# Substitutions in an antibody Fv modelled against the Tir chaperone CesT

The target was the Tir chaperone protein (CesT) from Planctomycetaceae: MIATIKTALNTQSISELVEEVSTILETGAGCWKVEYEKRVLFLIVDEIHDRVRIMTPILKEEDLDEDDLWEVMEANFDRSLDARYAIGDGVLWSLFLHPLTDLSRNLFLDGLDQVVTLANNFGGSYCSSDIIFGSD

The starting heavy chain (HC) and light chain (LC), each numbered sequentially, were: VH: QVQLQQSRAELARPGASVKMSCKASGYTSTDEIIQWVKQRPGQALEWIGYILVEDGYIKNNQKFKDKATLTADKSSSTAYMQLSSLTSDDSAVYYCARGPGGFKYWGQGTTLTVSS VL: DIVLTQSPAILSVTPGDSVSLSCRASQSASRSLHWYQQRSHESPRLLITYASELASGIPSRFSGNGSGTDFTLNINSVETEDFGMYFCQQKIEFPYTFGGGTKLEIK

Folding the sequences together gives this model.
């Protein structure tokens, strides 16, 4: 083979990128717990269902109030670019979920940043990046 | 064995721009991230940013966002850094580097001298 | 930004002495703290990664410890080749930052 096709991510290439940009805390088969930008992130690659998840916990559901819920739902509409707020297992998360097929390395690395930024902006701007769709 | 070869020393005038290069060779992974670091004489190292050679994805230090422009040529495994609007404060040795964790691989450095 | 403060700025020793160099972080760097040696007119050389892991090819007289905000590089029985500058680096958050350095010089 004269050239390697590098347009699609897989478990191995995600492992290499994660090692380059973050501190690995734990590893498993297709999953990682890492420290990135001082947040603990969980990454899961499921090649069978063609999905990658990047997620970080924000706070326990019991500590949310009704105003917080409205704010995150509104933020998901126009401020949480490719990441989003989500509730699961009694916790509010910042979550990036994408097919593994056609996920670019650029979007994967940007997805790490969006998840962190969205989590850090909870209770404030609720933005995942400098891009705000529908802003005046 | 990974090697990072940087372009030769540069002499420039204030207000000009220069573009320096860092060529990776040896067995490199498909997802090369090349770091750029500045060192003024007798001073600490400053991280400028990194570029993913495959895609051109950039993470930069905000301090250098308007000073340094990072680009790459995937076909030659070469990263570039262009410094613009040069001043005497830009006189330094510039390194490219790489490594998960600490930077295990370093280029030899490119010395930039800005003088009128 | 995380500021890394190294002390002492200059450490004068005789070959054979054992020394400890300090790096203090303004915020937790967890264990993402790395140590470099730089001899005159050379590129930096990685000594220790992740606070305590010895880089390949580095003599065992070098060791590191610490986590969070306080880190130490140890050199047991300094050799003449060890004189030069030593820098710590954090990679826990952007921008990555380096300490100001400790110069290890012959007494």
């Amino acid at each position: 083979m004269i050239a390697t096709i590098k347009t699609a991510l897989n478990t191995q290439s995600i492992s290499e990128l994660v090692e380059e940009v973050s501190t690995i805390l734990e590893t498993g088969a297709g999953c990682w717990k890492v420290e990135y930008e001082k947040r603990v992130l969980f990454l899961i690659v499921d090649e069978i269902h063609d999905r990658v998840r990047i997620m970080t916990p924000i706070l326990k559901e019991e500590d949310l109030d009704e105003d917080d819920l409205w704010e995150v739902m509104e933020a998901n509409f126009d401020r949480s670019l490719d990441a989003r707020y989500a509730i699961g297992d009694g916790v509010l998360w910042s979550l990036f979920l994408h097919p593994l097929t056609d996920l670019s390395r650029n979007l994967f690395l940007d997805g790490l940043d969006q998840v962190v930024t969205l989590a850090n902006n909870f209770g404030g701007s609720y933005c995942s990046s400098d891009i705000i769709f529908g802003s005046d | 064995q990974v090697q990072l070869q940087q372009s030769r020393a540069e002499l420039a005038r204030p207000g000009a721009s220069v573009k320096m290069s860092c060529k990776a060779s040896g067995y490199t992974s498909t997802d090369e991230i090349i770091q750029w670091v500045k060192q003024r004489p007798g001073q600490a190292l400053e991280w400028i940013g990194y570029i993913l050679v495959e895609d051109g994805y950039i993470k930069n230090n905000q301090k250098f966002k308007d000073k340094a422009t990072l680009t790459a040529d995937k076909s030659s495994s070469t990263a570039y850094m262009q410094l613009s609007s040069l001043t005497s404060d830009d006189s330094a040795v510039y390194y490219c580097a790489r490594g998960p964790g600490g930077f295990k691989y370093w280029g030899q450095g490119t010395t930039l001298t800005v003088s009128s | 930004d995380i500021v890394l403060t190294q002390s002492p700025a200059i450490l004068s020793v005789t070959p054979g002495d054992s020394v400890s160099l300090s790096c203090r972080a303004s915020q937790s760097a967890s264990r993402s703290l790395h140590w470099y040696q730089q001899r005159s007119h050379e590129s930096p050389r990685l000594l220790i990664t992740y606070a305590s892991e010895l880089a390949s090819g580095i003599p065992s007289r070098f060791s590191g410890n610490g986590s969070g905000t306080d880190f130490t590089l140890n050199i047991n029985s300094v050799e003449t080749e060890d004189f030069g500058m030593y820098f710590c680096q954090q990679k826990i958050e952007f921008p990555y930052t380096f300490g100001g350095g400790t110069k290890l010089e012959i007494k």

All structures and binding effects described here were computed, and none should be taken as an experimental result.

## HC K59N and LC I92Y

Combining HC K59N with LC I92Y gave a variant that ranked far worse than the start. HC Lys59 had formed a salt bridge with target Asp113, while LC Ile92 lay against target Glu35 and Lys38. The variant could not be placed reliably, and either the lost charge or the bulkier ring might have been responsible.

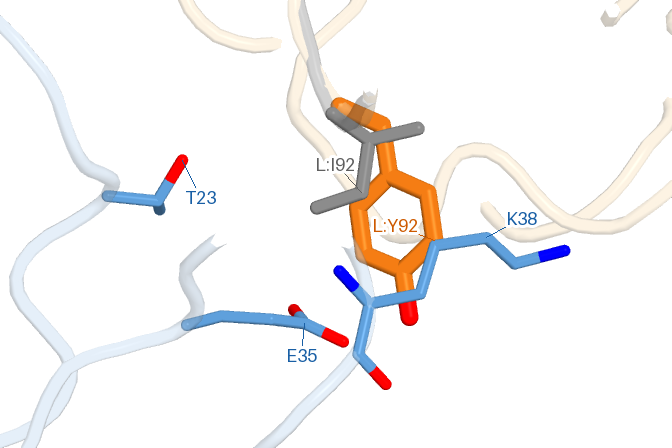
LC I92Y overlaid on the earlier pose, with the old side chain gray, the new one orange and target Thr23, Glu35 and Lys38 blue. Here and below, any dashes link polar atoms that lie close in one sampled model; the description keeps to bonds found in a majority of the models.

## HC Y57N, HC G99E and LC Y96F

With HC Y57N, HC G99E and LC Y96F, the Fv was predicted to bind far more weakly. HC Tyr57 had covered target Asn106, Leu109 and Asp110 and hydrogen-bonded to Asp113, whereas HC Gly99 and LC Tyr96 only grazed target Glu20 and Val21, respectively. No dependable complex emerged. Losing the HC ring and adding an acid near target Glu20 were both plausible costs.

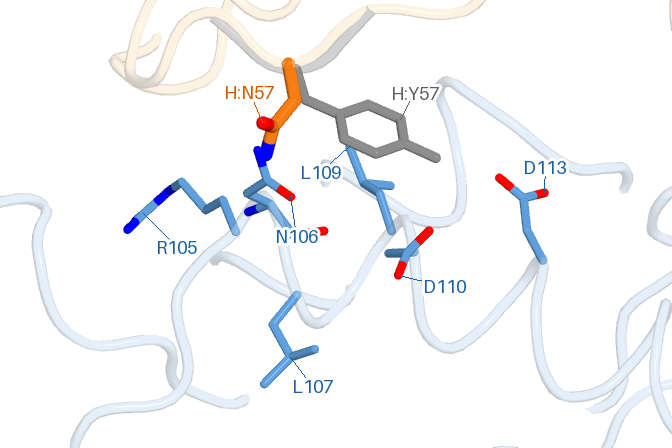
HC Y57N on the earlier pose, near target Asn106, Leu109, Asp110 and Asp113.

## HC D31E, HC Y57D and LC F94Y

The variant carrying HC D31E, HC Y57D and LC F94Y ranked far worse. HC Asp31 had paired with target Arg105, and LC Phe94 had rested on target Tyr36 and Glu37. The new geometry was uncertain. Replacing HC Tyr57 with an acid beside target Asp110 and Asp113 looked unfavorable, but its effect was not isolated.

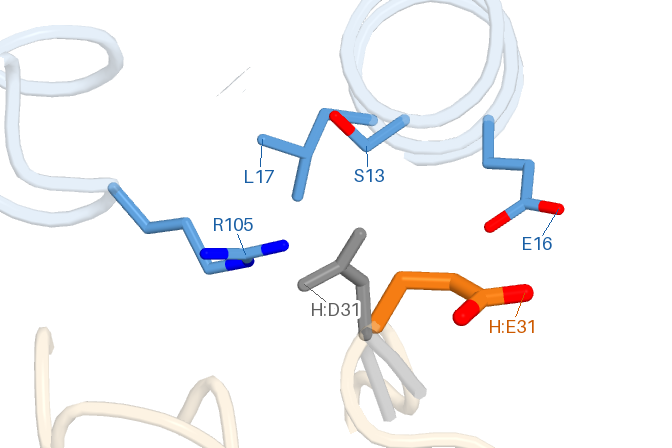
HC D31E on the earlier pose, beside target Ser13, Glu16, Leu17 and Arg105.

## HC D55N

On its own, HC D55N was predicted to make the Fv bind far more weakly. In CDR-H2, Asp55 had hydrogen-bonded to the backbone of target Arg105 and Asn106. Asparagine is similar in size but neutral, so the charge probably mattered, although there was no trustworthy pose to inspect.

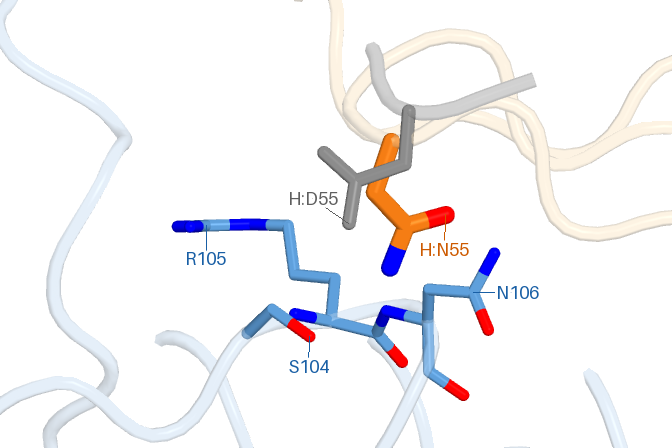
HC D55N superimposed on the earlier pose, with target Ser104, Arg105 and Asn106.

## HC I33K

HC I33K ranked far worse than the start. HC Ile33 had pressed against target Glu20, so a lysine might have offered a salt bridge, yet no convincing arrangement resulted. The position may instead have needed a nonpolar side chain against the glutamate's methylene groups.

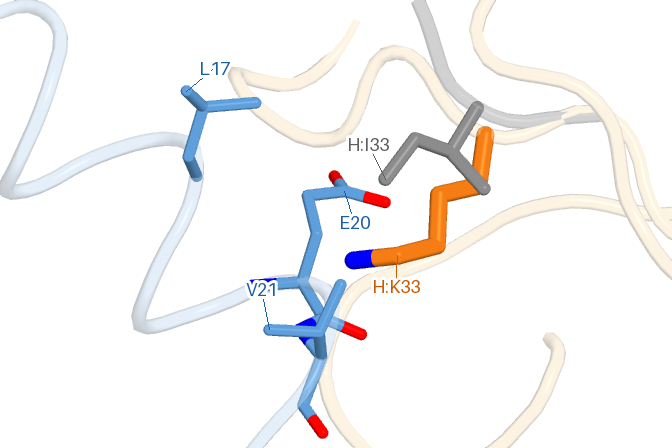
HC I33K on the earlier pose, facing target Leu17, Glu20 and Val21.

## HC E32Y and LC S32T

Together, HC E32Y and LC S32T ranked better, and this variant became the working design. HC Glu32 had made no lasting target contact, and the tyrosine only brushed target Glu20. LC Thr32 turned serine's glancing contact with target Thr23 into a hydrogen bond. That bond could have helped, as could removing an acid near an acidic helix. Nearby, HC Leu52 gained target Leu17, and HC Asp55 shifted its packing from target Asn106 to Lys6.

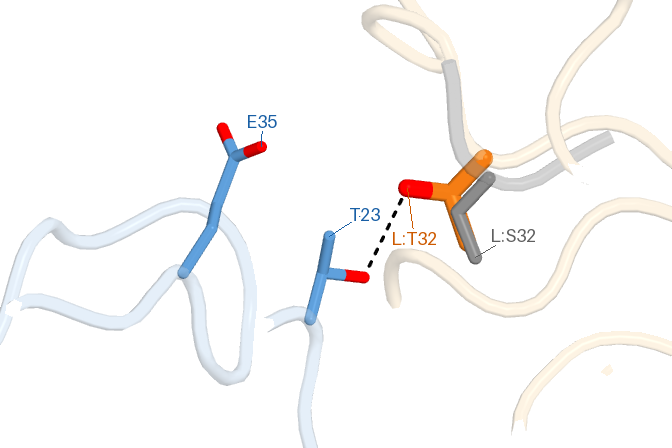
LC S32T beside target Thr23 and Glu35.

## HC I33L

Adding HC I33L produced a variant predicted to bind more tightly, and it was carried forward. Like isoleucine, leucine lay against target Glu20 and made a backbone hydrogen bond to it. HC Asp55 lost its contact with target Lys6, and LC Ile92 its backbone bond to target Lys38. These contacts did not explain the gain.

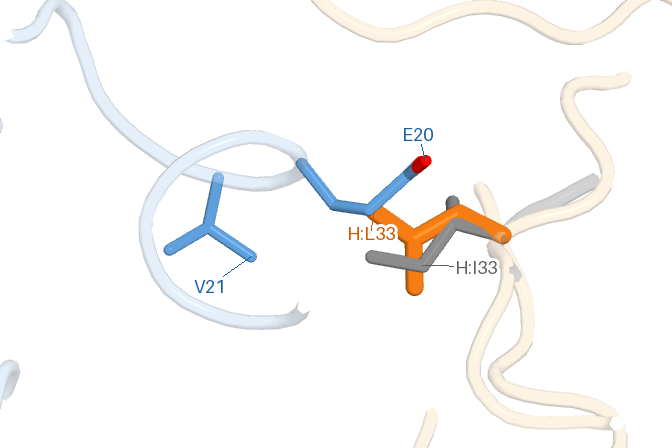
HC I33L next to target Glu20 and Val21.

## HC D31N, HC P100D and LC A29V

HC D31N, HC P100D and LC A29V together ranked far worse than the working design. HC Asn31 hydrogen-bonded to target Glu16 and Arg105 but gave up the salt bridge to the latter. HC Pro100 had spanned target Glu19 and Glu20; aspartate kept only Glu19, bringing like charges together. LC residue 29 made no steady contact in either form, making the HC charge changes the likelier causes.

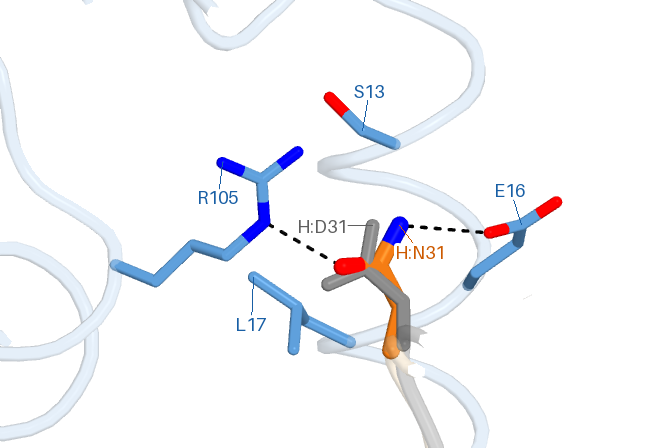
HC D31N among target Ser13, Glu16, Leu17 and Arg105.

## HC Y32F, HC G101D and LC Y96W

The combination of HC Y32F, HC G101D and LC Y96W was predicted to bind more weakly. LC Trp96 and HC Tyr50 settled against target Val21, and LC Glu93 paired with target Lys38. Both substituted HC residues remained peripheral, but HC Pro100 lost target Glu20. That loss, or the new acid near target Glu19, may have outweighed the added contacts.

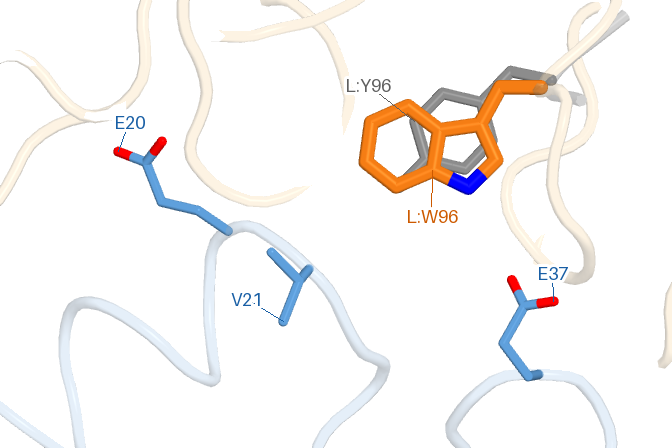
LC Y96W with target Glu20, Val21 and Glu37.

## HC L33M and HC G99Y

Pairing HC L33M with HC G99Y ranked far worse. Both original residues had met target Glu20, leucine closely and glycine marginally, and the variant had no well-defined binding mode. A flexible methionine might have fitted poorly, or a ring in place of glycine might have crowded CDR-H3.

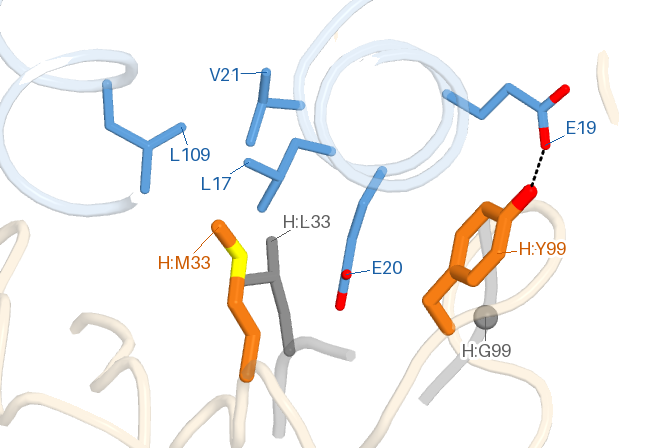
HC L33M and HC G99Y near target Leu17, Glu19, Glu20 and Val21.

## HC Y32R

The single substitution HC Y32R was predicted to make the Fv bind far more weakly. Where tyrosine had skimmed target Glu20, arginine lay against it and formed a salt bridge, and HC Asp55 gained another with target Lys6. However, HC Arg98 lost its own bridge to Glu20, suggesting that the new arginine had displaced a more valuable partner.

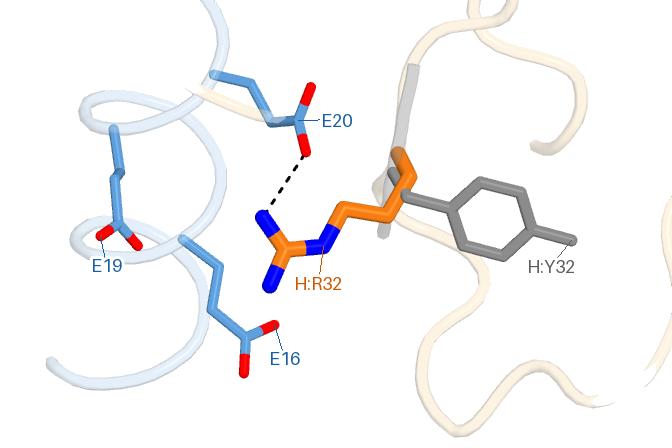
HC Y32R alongside target Glu16, Glu19 and Glu20.

## HC D31E, LC R31F and LC E93L

A variant with HC D31E, LC R31F and LC E93L ranked better, and all three entered the working design. The longer HC Glu31 kept target Leu17 and the Arg105 salt bridge, and now lay along Ser13 and Glu16 without aspartate's close approach to the Glu16 charge. LC Arg31 had scarcely reached target Ile24, whereas phenylalanine covered Thr23 and Leu25. LC Leu93 retained target Lys38 and added Glu37. Broader nonpolar contact and less repulsion probably contributed, though no one substitution could be credited.

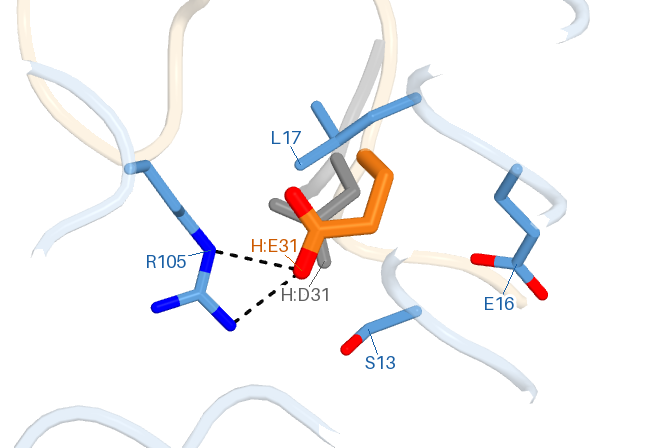
HC D31E against target Ser13, Glu16, Leu17 and Arg105.

## HC P100I and LC I92T

With HC P100I and LC I92T, the variant was predicted to bind far more weakly. HC Ile100 held target Glu19 but lost Glu20, and LC Thr92 held target Lys38 but lost Glu35. HC Glu31 also slipped off target Leu17. Proline's rigidity, or the larger nonpolar surface of LC Ile92, may have supported the fit.

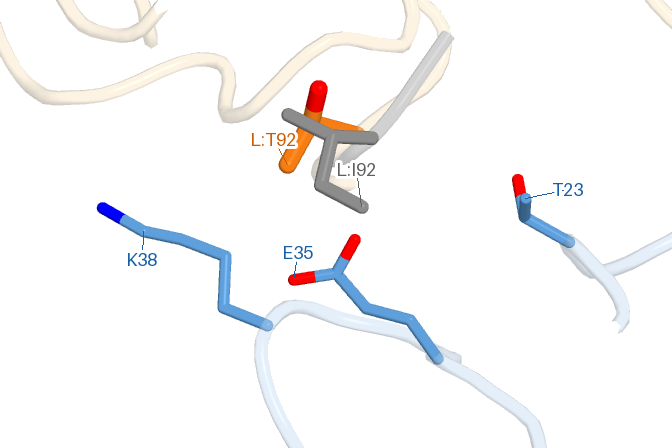
LC I92T near target Thr23, Glu35 and Lys38.

## HC L33F and HC R98G

HC L33F with HC R98G ranked far worse. Both positions had engaged target Glu20, through leucine's packing and backbone bond and arginine's salt bridge. The variant's placement was unresolved, but glycine could not have supplied that bridge, and phenylalanine may have been too bulky.

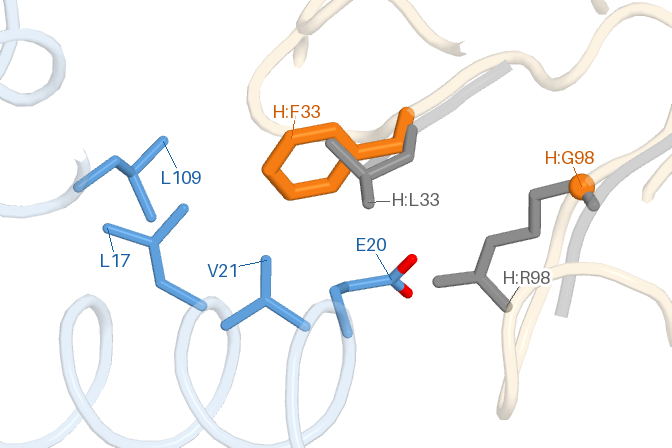
HC L33F and HC R98G on the earlier pose, with target Leu17, Glu20, Val21 and Leu109.

## HC R98I

HC R98I alone also ranked far worse. It removed the positive partner of target Glu20 and left no credible docking. Together with the HC Y32R result, this suggested that the salt bridge was best made from HC position 98, although the arginine might also have shaped CDR-H3.

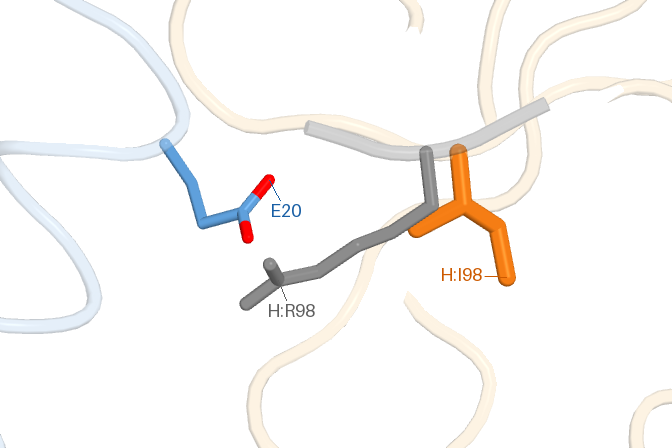
HC R98I and target Glu20.

## HC L52V and LC F94Y

The variant with HC L52V and LC F94Y was predicted to bind far more weakly. HC Leu52 had reached target Leu17 and Arg105, while LC Phe94 sat against target Tyr36 and Glu37, with a backbone hydrogen bond to the latter. No reliable structure showed whether valine's shorter reach or tyrosine's hydroxyl was the problem.

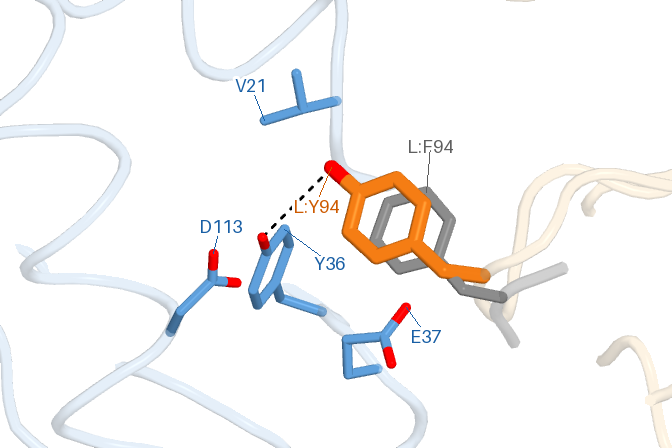
LC F94Y among target Val21, Tyr36, Glu37 and Asp113.

## HC E31R and HC Y57L

HC E31R plus HC Y57L ranked far worse, leaving the working design unchanged. HC Glu31 had paired with target Arg105, and HC Tyr57 had hydrogen-bonded to target Asp113. The new pose was too uncertain to read, but arginine would presumably have repelled Arg105, and leucine had no hydroxyl for Asp113.

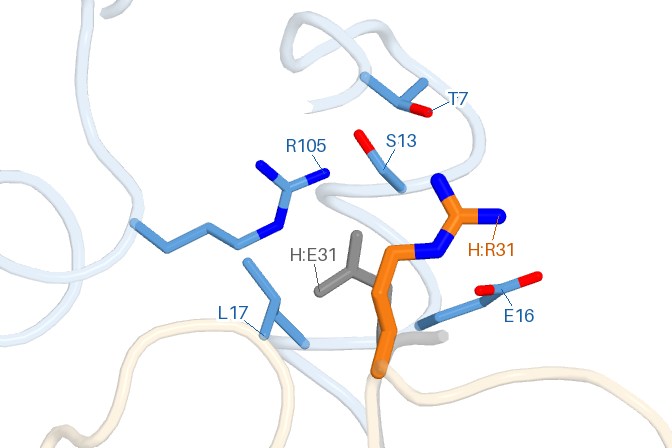
HC E31R on the earlier pose, near target Ser13, Glu16, Leu17 and Arg105.

## The final design and what the predictions favored

The best design carried HC D31E, E32Y and I33L with LC R31F, S32T and E93L: VH: QVQLQQSRAELARPGASVKMSCKASGYTSTEYLIQWVKQRPGQALEWIGYILVEDGYIKNNQKFKDKATLTADKSSSTAYMQLSSLTSDDSAVYYCARGPGGFKYWGQGTTLTVSS VL: DIVLTQSPAILSVTPGDSVSLSCRASQSASFTLHWYQQRSHESPRLLITYASELASGIPSRFSGNGSGTDFTLNINSVETEDFGMYFCQQKILFPYTFGGGTKLEIK

It ranked far better than the start, and its interface was modelled with moderate confidence.

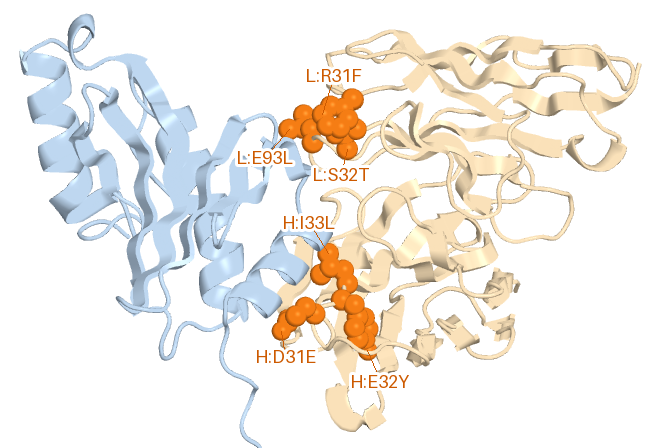
The final complex, with the target pale blue, the binder pale orange and side chains differing from the start as orange spheres.

On the target's helices, the predictions favored precisely placed charges: HC Arg98 for target Glu20, HC Lys59 for target Asp113, HC Glu31 for target Arg105, and HC Asp55 at the backbone of target Asn106. Around these they favored leucine at HC 33 and 52, proline at HC 100, and tyrosine at HC 57 for both packing and hydrogen bonding. Of these preferences, only those at HC 33, 55 and 98 rested on single substitutions.

Along the target's strands and adjoining loop, the favored surface was largely nonpolar: LC Phe31 on target Thr23 and Leu25, and LC Ile92, Leu93 and Phe94 along target Glu35 to Lys38. The small, polar LC Thr32 added a hydrogen bond to target Thr23.

The predictions argued against neutralizing the key charges, shortening the packing side chains, or adding acids to CDR-H3 near target Glu19 and Glu20, though the last two were seen only in combinations. They also disfavored arginine at HC 32 and lysine at HC 33, despite the acidic surface opposite.